The starting design is a nanobody that rests mainly through CDR2 and CDR3 on TusD, a sulfurtransferase complex subunit from Alcanivorax.

The target sequence is: MQFAILVNAAADSPAALTALLSCKALHAHPDHQLYRLFFYSDGIHLCHRHAWRGDGDNANAAQQWQQWVQESGIHAEVCVGAAQRRGIVAGDTGHTLADGFSLVGLGQWADAMINAQRVLQFG

The starting nanobody is: QVQLVESGGGLVQAGDSLTLSCAASGRTFGINVMGWFRQHPGKEREFVASIYLSGGSTYYADSVKGRFTISRDDVKNMVYLQMNSLKPEDTAVYYCAAAEGVGLGGSTRRADYWGQGTQVTVSS

A model of the two together, with the target as the first chain:
Amino acid sequence: MQFAILVNAAADSPAALTALLSCKALHAHPDHQLYRLFFYSDGIHLCHRHAWRGDGDNANAAQQWQQWVQESGIHAEVCVGAAQRRGIVAGDTGHTLADGFSLVGLGQWADAMINAQRVLQFG
Amino acid sequence: QVQLVESGGGLVQAGDSLTLSCAASGRTFGINVMGWFRQHPGKEREFVASIYLSGGSTYYADSVKGRFTISRDDVKNMVYLQMNSLKPEDTAVYYCAAAEGVGLGGSTRRADYWGQGTQVTVSS
Repeated sequence: MQFAILVNAAADSPAALTALLSCKALHAHPDHQLYRLFFYSDGIHLCHRHAWRGDGDNANAAQQWQQWVQESGIHAEVCVGAAQRRGIVAGDTGHTLADGFSLVGLGQWADAMINAQRVLQFG
Repeated sequence: QVQLVESGGGLVQAGDSLTLSCAASGRTFGINVMGWFRQHPGKEREFVASIYLSGGSTYYADSVKGRFTISRDDVKNMVYLQMNSLKPEDTAVYYCAAAEGVGLGGSTRRADYWGQGTQVTVSS
């Protein structure tokens, strides 16, 4: 079954890690497929190359997300408008988008919702 | 319903370059990622490189970074693997692979479609 996943969850919320665990399970499952993975709203901060890791008590969801995306060789899509409003850009000067993520328009998400068999939103 | 046909394999010497091609045909409308795996004699298939067809993001196995380049031609539905500075350890059957999902995934073997493979042999 093909799943499109929308990640709106803020980096310090439990939903950010729940989304990561769900995507890992879907990607590994023999009968399911992670069809599209899209970051929007507060989820944009998960895709910042310099996301604060914290010295403290909780695992940093952004670090875990970025490590998994990069090690797994998957394609993660990030809303360009939402990213720019939050200071996440790709380019020569001030590049803040983490490796493995691509800036795309909301049209990519609209196509995912039309073509996926299941749509899940986290946050 | 998707057929993948590899070409460009052969016998070369260490240090040489070789370009593999993969033609996709059939119902390719839903394919989002294409790439290459290879299988050394007596071993399981391993990921080599992938390219996401929308946006062109690329991934490479550590063993080939800097030497191999994956690219595509959208009009011809073709994916290429440029292999430079070939080493004897690159000797393998190279398989074109495709998926409808977000990636081919290094160790997950997440391809929906596979080619028949093309032999690359690098002699010292």

Numbering runs sequentially along each chain, without an antibody scheme. Every structure and outcome here is computed, and no affinity has been measured.

In CDR2, Tyr52 lies against target His75, Tyr59 covers target Gly73 and Ile74, and Ser54 and Ser57 hydrogen-bond to target Gln108 and Ser102. In CDR3, Val102 pairs its backbone with target Leu34 and His75, and Gly106 does the same with target Ser72. The binder's Glu100, Arg110 and Asp112 add hydrogen bonds around the target's Gln2, His27 and Gln33.

## Glu100Arg and Gly103Trp

This pair of CDR3 swaps ranks worse than the start. Glu100 had a hydrogen bond to target Gln2, while Gly103 skimmed target His27, Gly73 and Ile74. The variant has no reliable placement on the target. Either the charge reversal or the added bulk could be responsible.

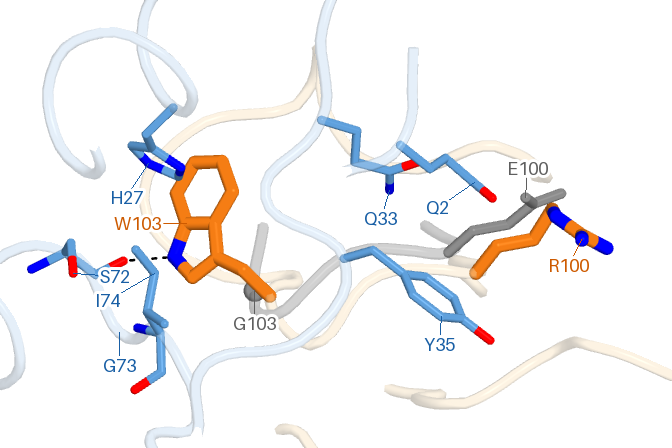
Glu100Arg and Gly103Trp near target Gln2, His27 and Ile74, with old side chains gray, new ones orange and target residues blue. These views use one predicted model apiece and draw its polar contacts as dashes; the description keeps to bonds found in a majority of the models.

## Val102Pro

With Val102Pro, predicted affinity decreases. The valine nestles against target Leu34, Arg36 and Ile74 while its backbone bonds to Leu34 and His75. Proline lacks an amide hydrogen and restricts the backbone, which probably breaks that pairing. No convincing binding mode remains.

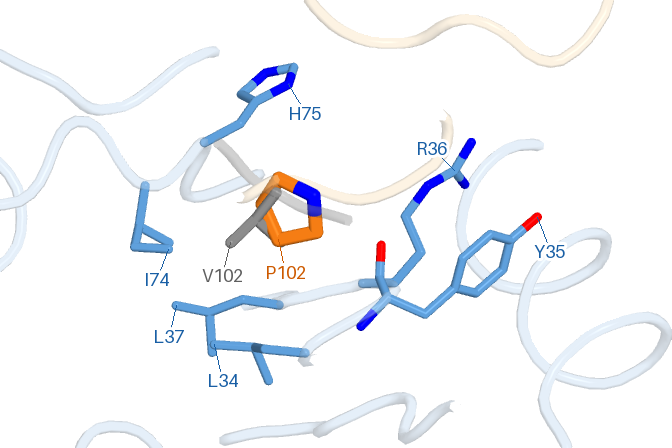
Val102Pro beside target Leu34, Arg36, Ile74 and His75.

## Arg109Ile

Arg109Ile brings a large predicted gain and becomes the current lead. Neither residue at this CDR3 position keeps a steady contact with the target. Elsewhere, binder Val33 now packs against target His75, Ser50 hydrogen-bonds to that histidine, and Tyr59 bonds to the backbone of target Val69. The effect appears indirect, perhaps through the shape of the loop.

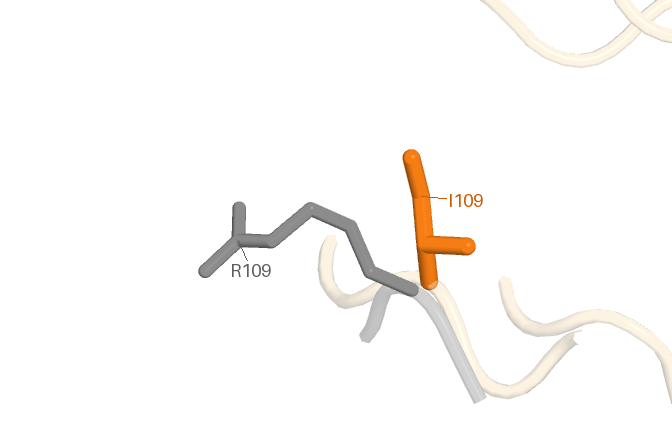
Arg109Ile, with no target residue near enough to draw.

## Thr58Gln and Arg110Met

Together, Thr58Gln and Arg110Met rank far worse than the current lead, and the complex becomes uncertain. Thr58 in CDR2 only brushed target His75. Arg110, however, lay against target His27 and bonded to the backbones of His27, His29 and His32. Methionine cannot donate those bonds, making it the likelier culprit.

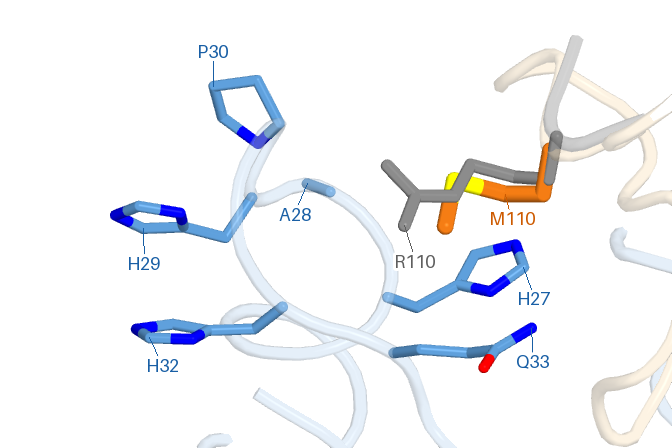
Arg110Met near target His27, His29 and His32.

## Ile51Leu and Gly106Ser

Predicted affinity decreases sharply with Ile51Leu and Gly106Ser. In the current lead, Ile51 in CDR2 grazes target His75, and Gly106 in CDR3 now only grazes target Ser72. These light contacts do not explain why the variant finds no dependable fit.

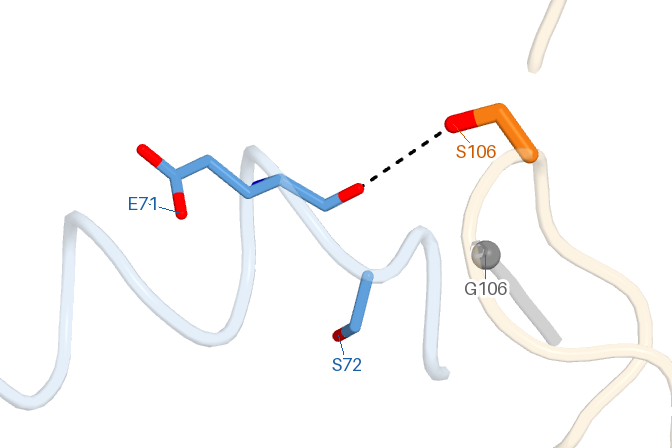
Gly106Ser beside target Glu71 and Ser72.

## Glu100Arg and Gly106Asn

Combining Glu100Arg with Gly106Asn gives a large predicted loss. The glutamate that bonds to target Gln2 is gone, a side chain appears next to target Ser72, and the binder's position is unresolved. Arginine at 100 has now featured in two losses, but never alone.

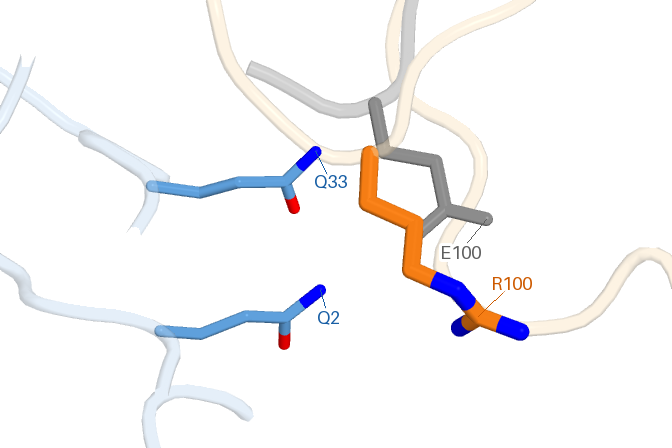
Glu100Arg near target Gln2 and Gln33.

## Arg110Ser

On its own, Arg110Ser ranks far worse, with no credible docking. Serine is probably too short to reach the target backbone at His27, His29 and His32. This isolates Arg110 as important and suggests that the methionine swap could account for the earlier loss.

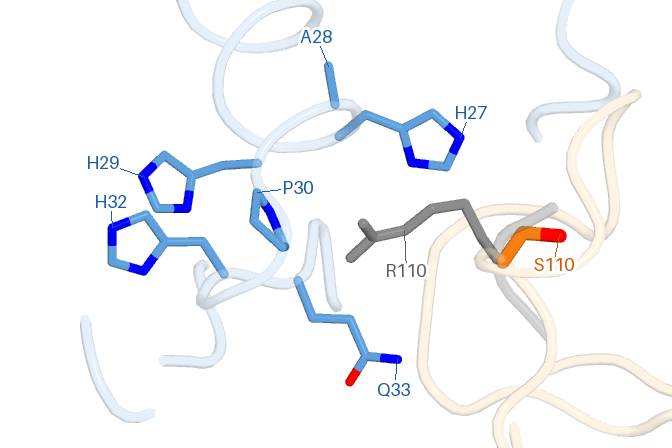
Arg110Ser, laid onto the earlier design's pose, near target His27, His29 and His32.

## Tyr52Val and Ser54Arg

The CDR2 pair Tyr52Val and Ser54Arg produces a predicted loss. Tyr52 bonded to target Arg36 and Glu77 and packed against His75 and Glu77, whereas valine keeps only the His75 contact. Ser54 hardly met the target, but arginine forms a salt bridge with target Asp111 and a backbone bond to Arg36.

Binder Asn32 also picks up target Tyr35, Ser57 trades target Ser102 for Glu77, and Tyr59 loses part of its hold. The new contacts apparently do not repay those surrendered.

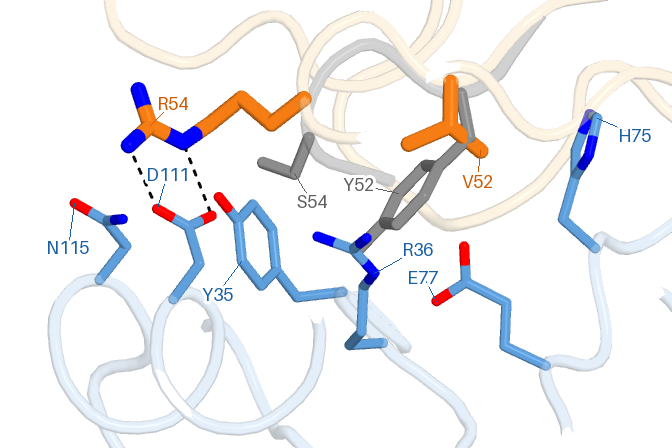
Tyr52Val and Ser54Arg near target Arg36, His75, Glu77 and Asp111, with the old binder laid onto the new pose.

## Gly106Ser

Gly106Ser alone causes a steep decrease in predicted affinity and leaves the binding mode in doubt. Since the glycine makes so little contact with target Ser72, the loop may need its flexibility or its lack of a side chain. That could also explain both earlier losses involving position 106.

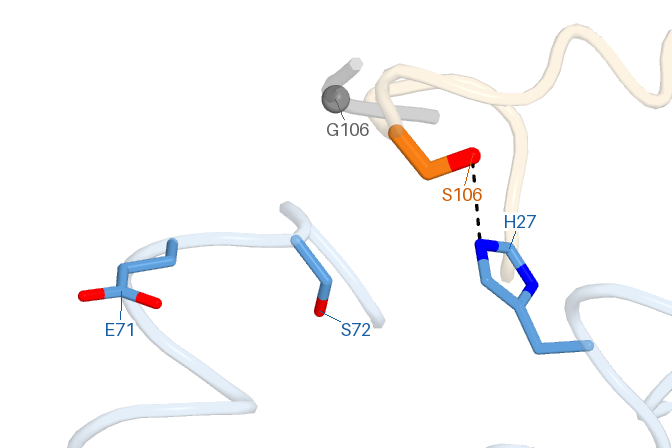
Gly106Ser near target His27, Glu71 and Ser72.

## Ser54Ile and Glu100Leu

Predicted affinity increases with Ser54Ile and Glu100Leu, and both are carried forward. Where serine made glancing contact, Ile54 packs against target Arg36, Glu77 and Gln108, whose side chains have nonpolar stretches that suit it. Leu100 gives up the bond to target Gln2 and sits loosely by Gln2, Gln33 and Tyr35.

Binder Asn32 gains a bond to the target's Tyr35 backbone, and Ser57 uses its backbone to bond to target Ser102, while Arg110 releases target His29. The added packing is a plausible cause, though neither swap is tested alone.

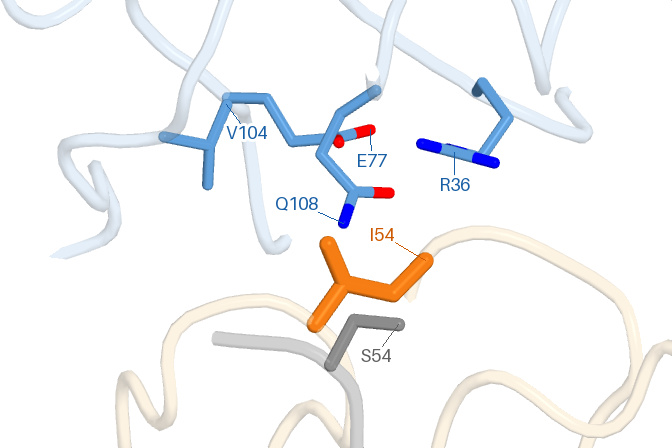
Ser54Ile among target Arg36, Glu77, Val104 and Gln108.

## Gly55Leu and Tyr59Gly

A large predicted loss follows Gly55Leu and Tyr59Gly in CDR2. Tyr59 spread across target Gln70, Gly73, Ile74, His75 and Gly100 and bonded to the backbones of Val69 and Ile74. Glycine leaves just a faint touch on His75.

Leu55 adds packing against target Glu77 and Val104, and some contacts form elsewhere, but Ile54 loses target Gln108. Removing the broad tyrosine footprint probably outweighs the additions.

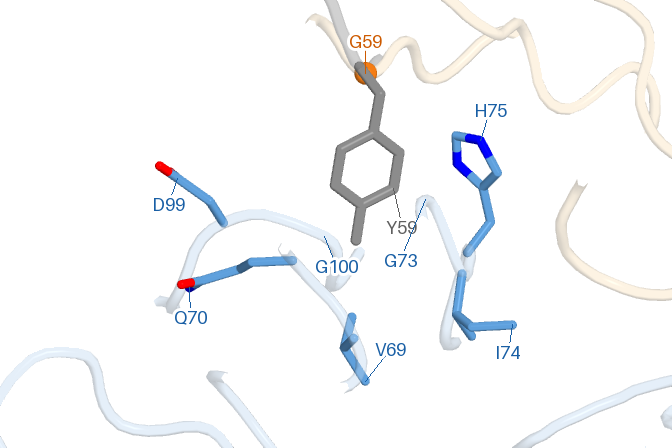
Tyr59Gly beside target Val69, Gln70, Ile74 and His75.

## Ser50Asn and Gly101Glu

The variant carrying Ser50Asn and Gly101Glu ranks far worse and cannot be placed with confidence. Ser50 supplied a hydrogen bond to target His75, and Gly101 in CDR3 passed lightly over target Gln33, Leu34 and Tyr35. Either larger residue might crowd the interface.

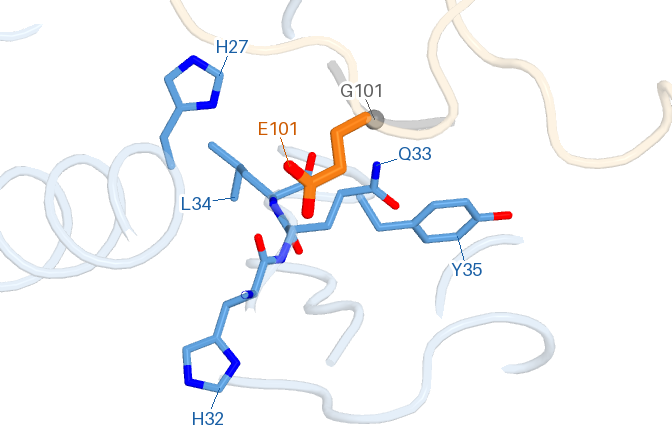
Gly101Glu, laid onto the earlier design's pose, near target Gln33, Leu34 and Tyr35.

## Phe29Ser and Gly55Ala

Phe29Ser with Gly55Ala ranks better, making this the current lead. In CDR1, serine gives up the phenylalanine's packing against target Asn115. Ala55, like the glycine before it, only skims target Ser102 and Val104. Binder Tyr52 recovers its intermittent bond to target Arg36, while Ser57 loses its backbone bond to target Ser102. These shifts offer no clear explanation for the gain.

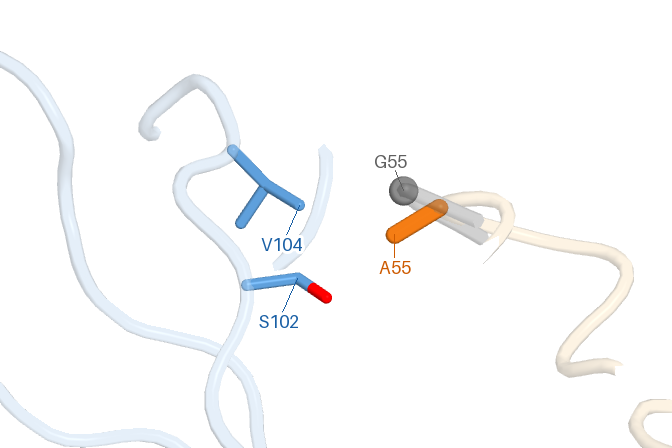
Gly55Ala near target Ser102 and Val104.

## Tyr52Arg

With Tyr52Arg, predicted affinity decreases greatly. Arginine retains the packing against target His75 and forms a salt bridge with Glu77, but it puts a positive charge beside target Arg36, to which the tyrosine hydrogen-bonded. Binder Ile54 also loses target Arg36 and Gln108, and Asp112 loses target Gln33. Repulsion and disturbed packing likely cost more than the salt bridge returns.

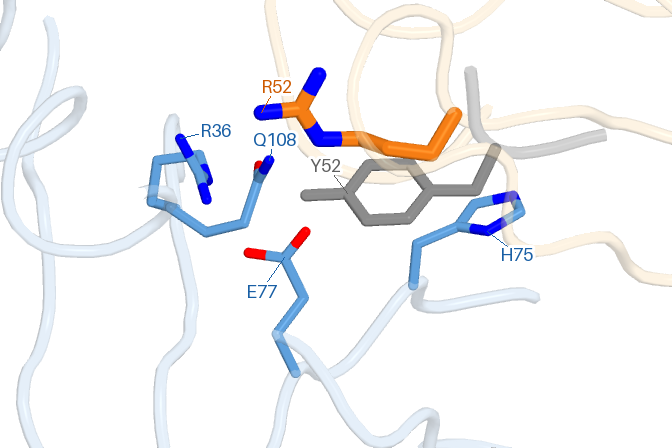
Tyr52Arg among target Arg36, His75, Glu77 and Gln108.

## Gly101Leu

Gly101Leu yields a large predicted loss, with no trustworthy arrangement of the complex. The glycine runs along target Gln33, Leu34 and Tyr35, just before the backbone pairing of binder Val102. Both a charged and a nonpolar replacement have now accompanied losses, suggesting little room here or a backbone shape that needs glycine.

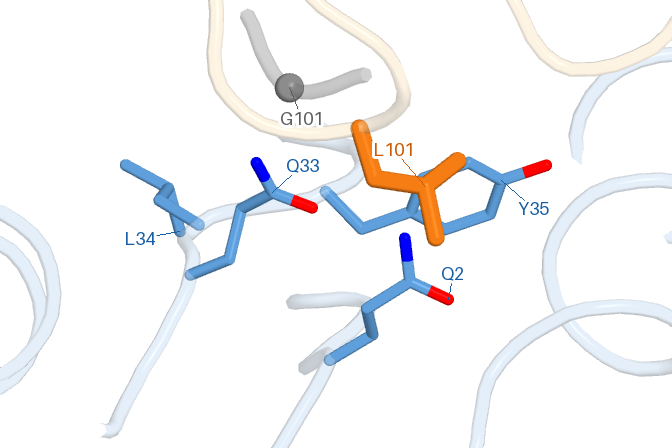
Gly101Leu, laid onto the earlier design's pose, near target Gln2, Gln33, Leu34 and Tyr35.

## Tyr52Phe and Arg110Pro

Paired, Tyr52Phe and Arg110Pro rank far worse, and no well-defined complex emerges. Phenylalanine lacks the hydroxyl that can bond to target Arg36 and Glu77, and proline cannot reproduce the arginine's reach to target His27. Given the sensitivity of position 110, the hydroxyl's own worth remains unknown.

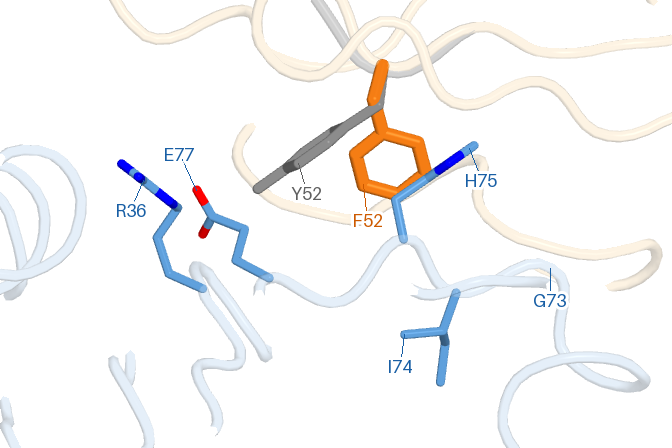
Tyr52Phe, laid onto the earlier design's pose, near target Arg36, His75 and Glu77.

## Asn32Gly

Predicted affinity decreases with Asn32Gly in CDR1. The asparagine bonded to the backbone of target Tyr35, while glycine makes no lasting contact. Binder Ile54 also slips from target Gln108, and Gly106 loses the backbone bond to target Ser72 that it makes in the current lead. Asn32 may therefore help steady the wider interface.

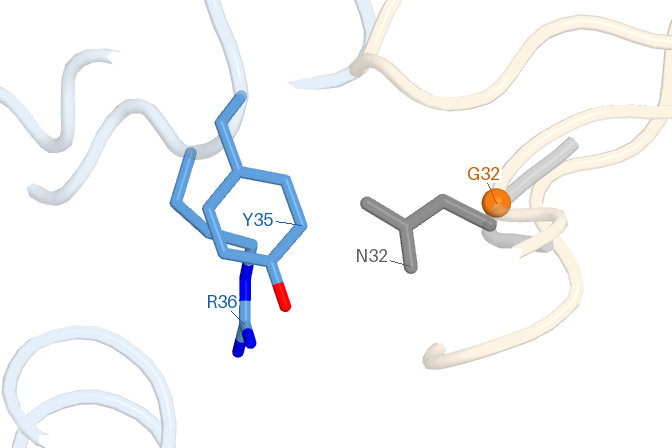
Asn32Gly beside target Tyr35 and Arg36.

## What the predictions favor

The best design overall carries Phe29Ser, Ser54Ile, Gly55Ala, Glu100Leu and Arg109Ile. It ranks far better than the start, and its interface is predicted with confidence.

Its sequence is: QVQLVESGGGLVQAGDSLTLSCAASGRTSGINVMGWFRQHPGKEREFVASIYLIAGSTYYADSVKGRFTISRDDVKNMVYLQMNSLKPEDTAVYYCAAALGVGLGGSTIRADYWGQGTQVTVSS

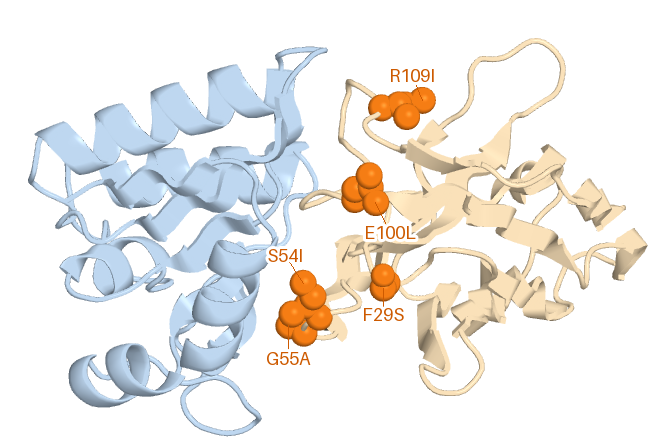
The whole final complex, with the target pale blue, the binder pale orange and side chains that differ from the start as orange spheres.

The predictions favor a binder that surrounds target His75, using Val33 and Tyr52 for packing and Ser50 and Ser57 for hydrogen bonds. Tyrosine suits binder position 52, where it can bond to both target Arg36 and Glu77, and position 59, where it covers the target surface around Ile74. Nonpolar Ile54 fits against target Arg36 and Gln108, and polar Asn32 holds the target backbone at Tyr35.

In CDR3, the models favor Val102 with its backbone free to pair with target Leu34 and His75, glycines at 101 and 106, and the long hydrogen-bond donor Arg110 reaching target His27. Asp112 keeps a bond to target Gln33. Isoleucine is preferred to arginine at 109, despite making no steady contact itself.

The changes to avoid, by these predictions, are proline at 102, side chains at 101 or 106, a positive charge at 52, and stripping away the side chains of Asn32, Arg110 or, probably, Tyr59. A new salt bridge is a poor trade when it disturbs the contacts around it.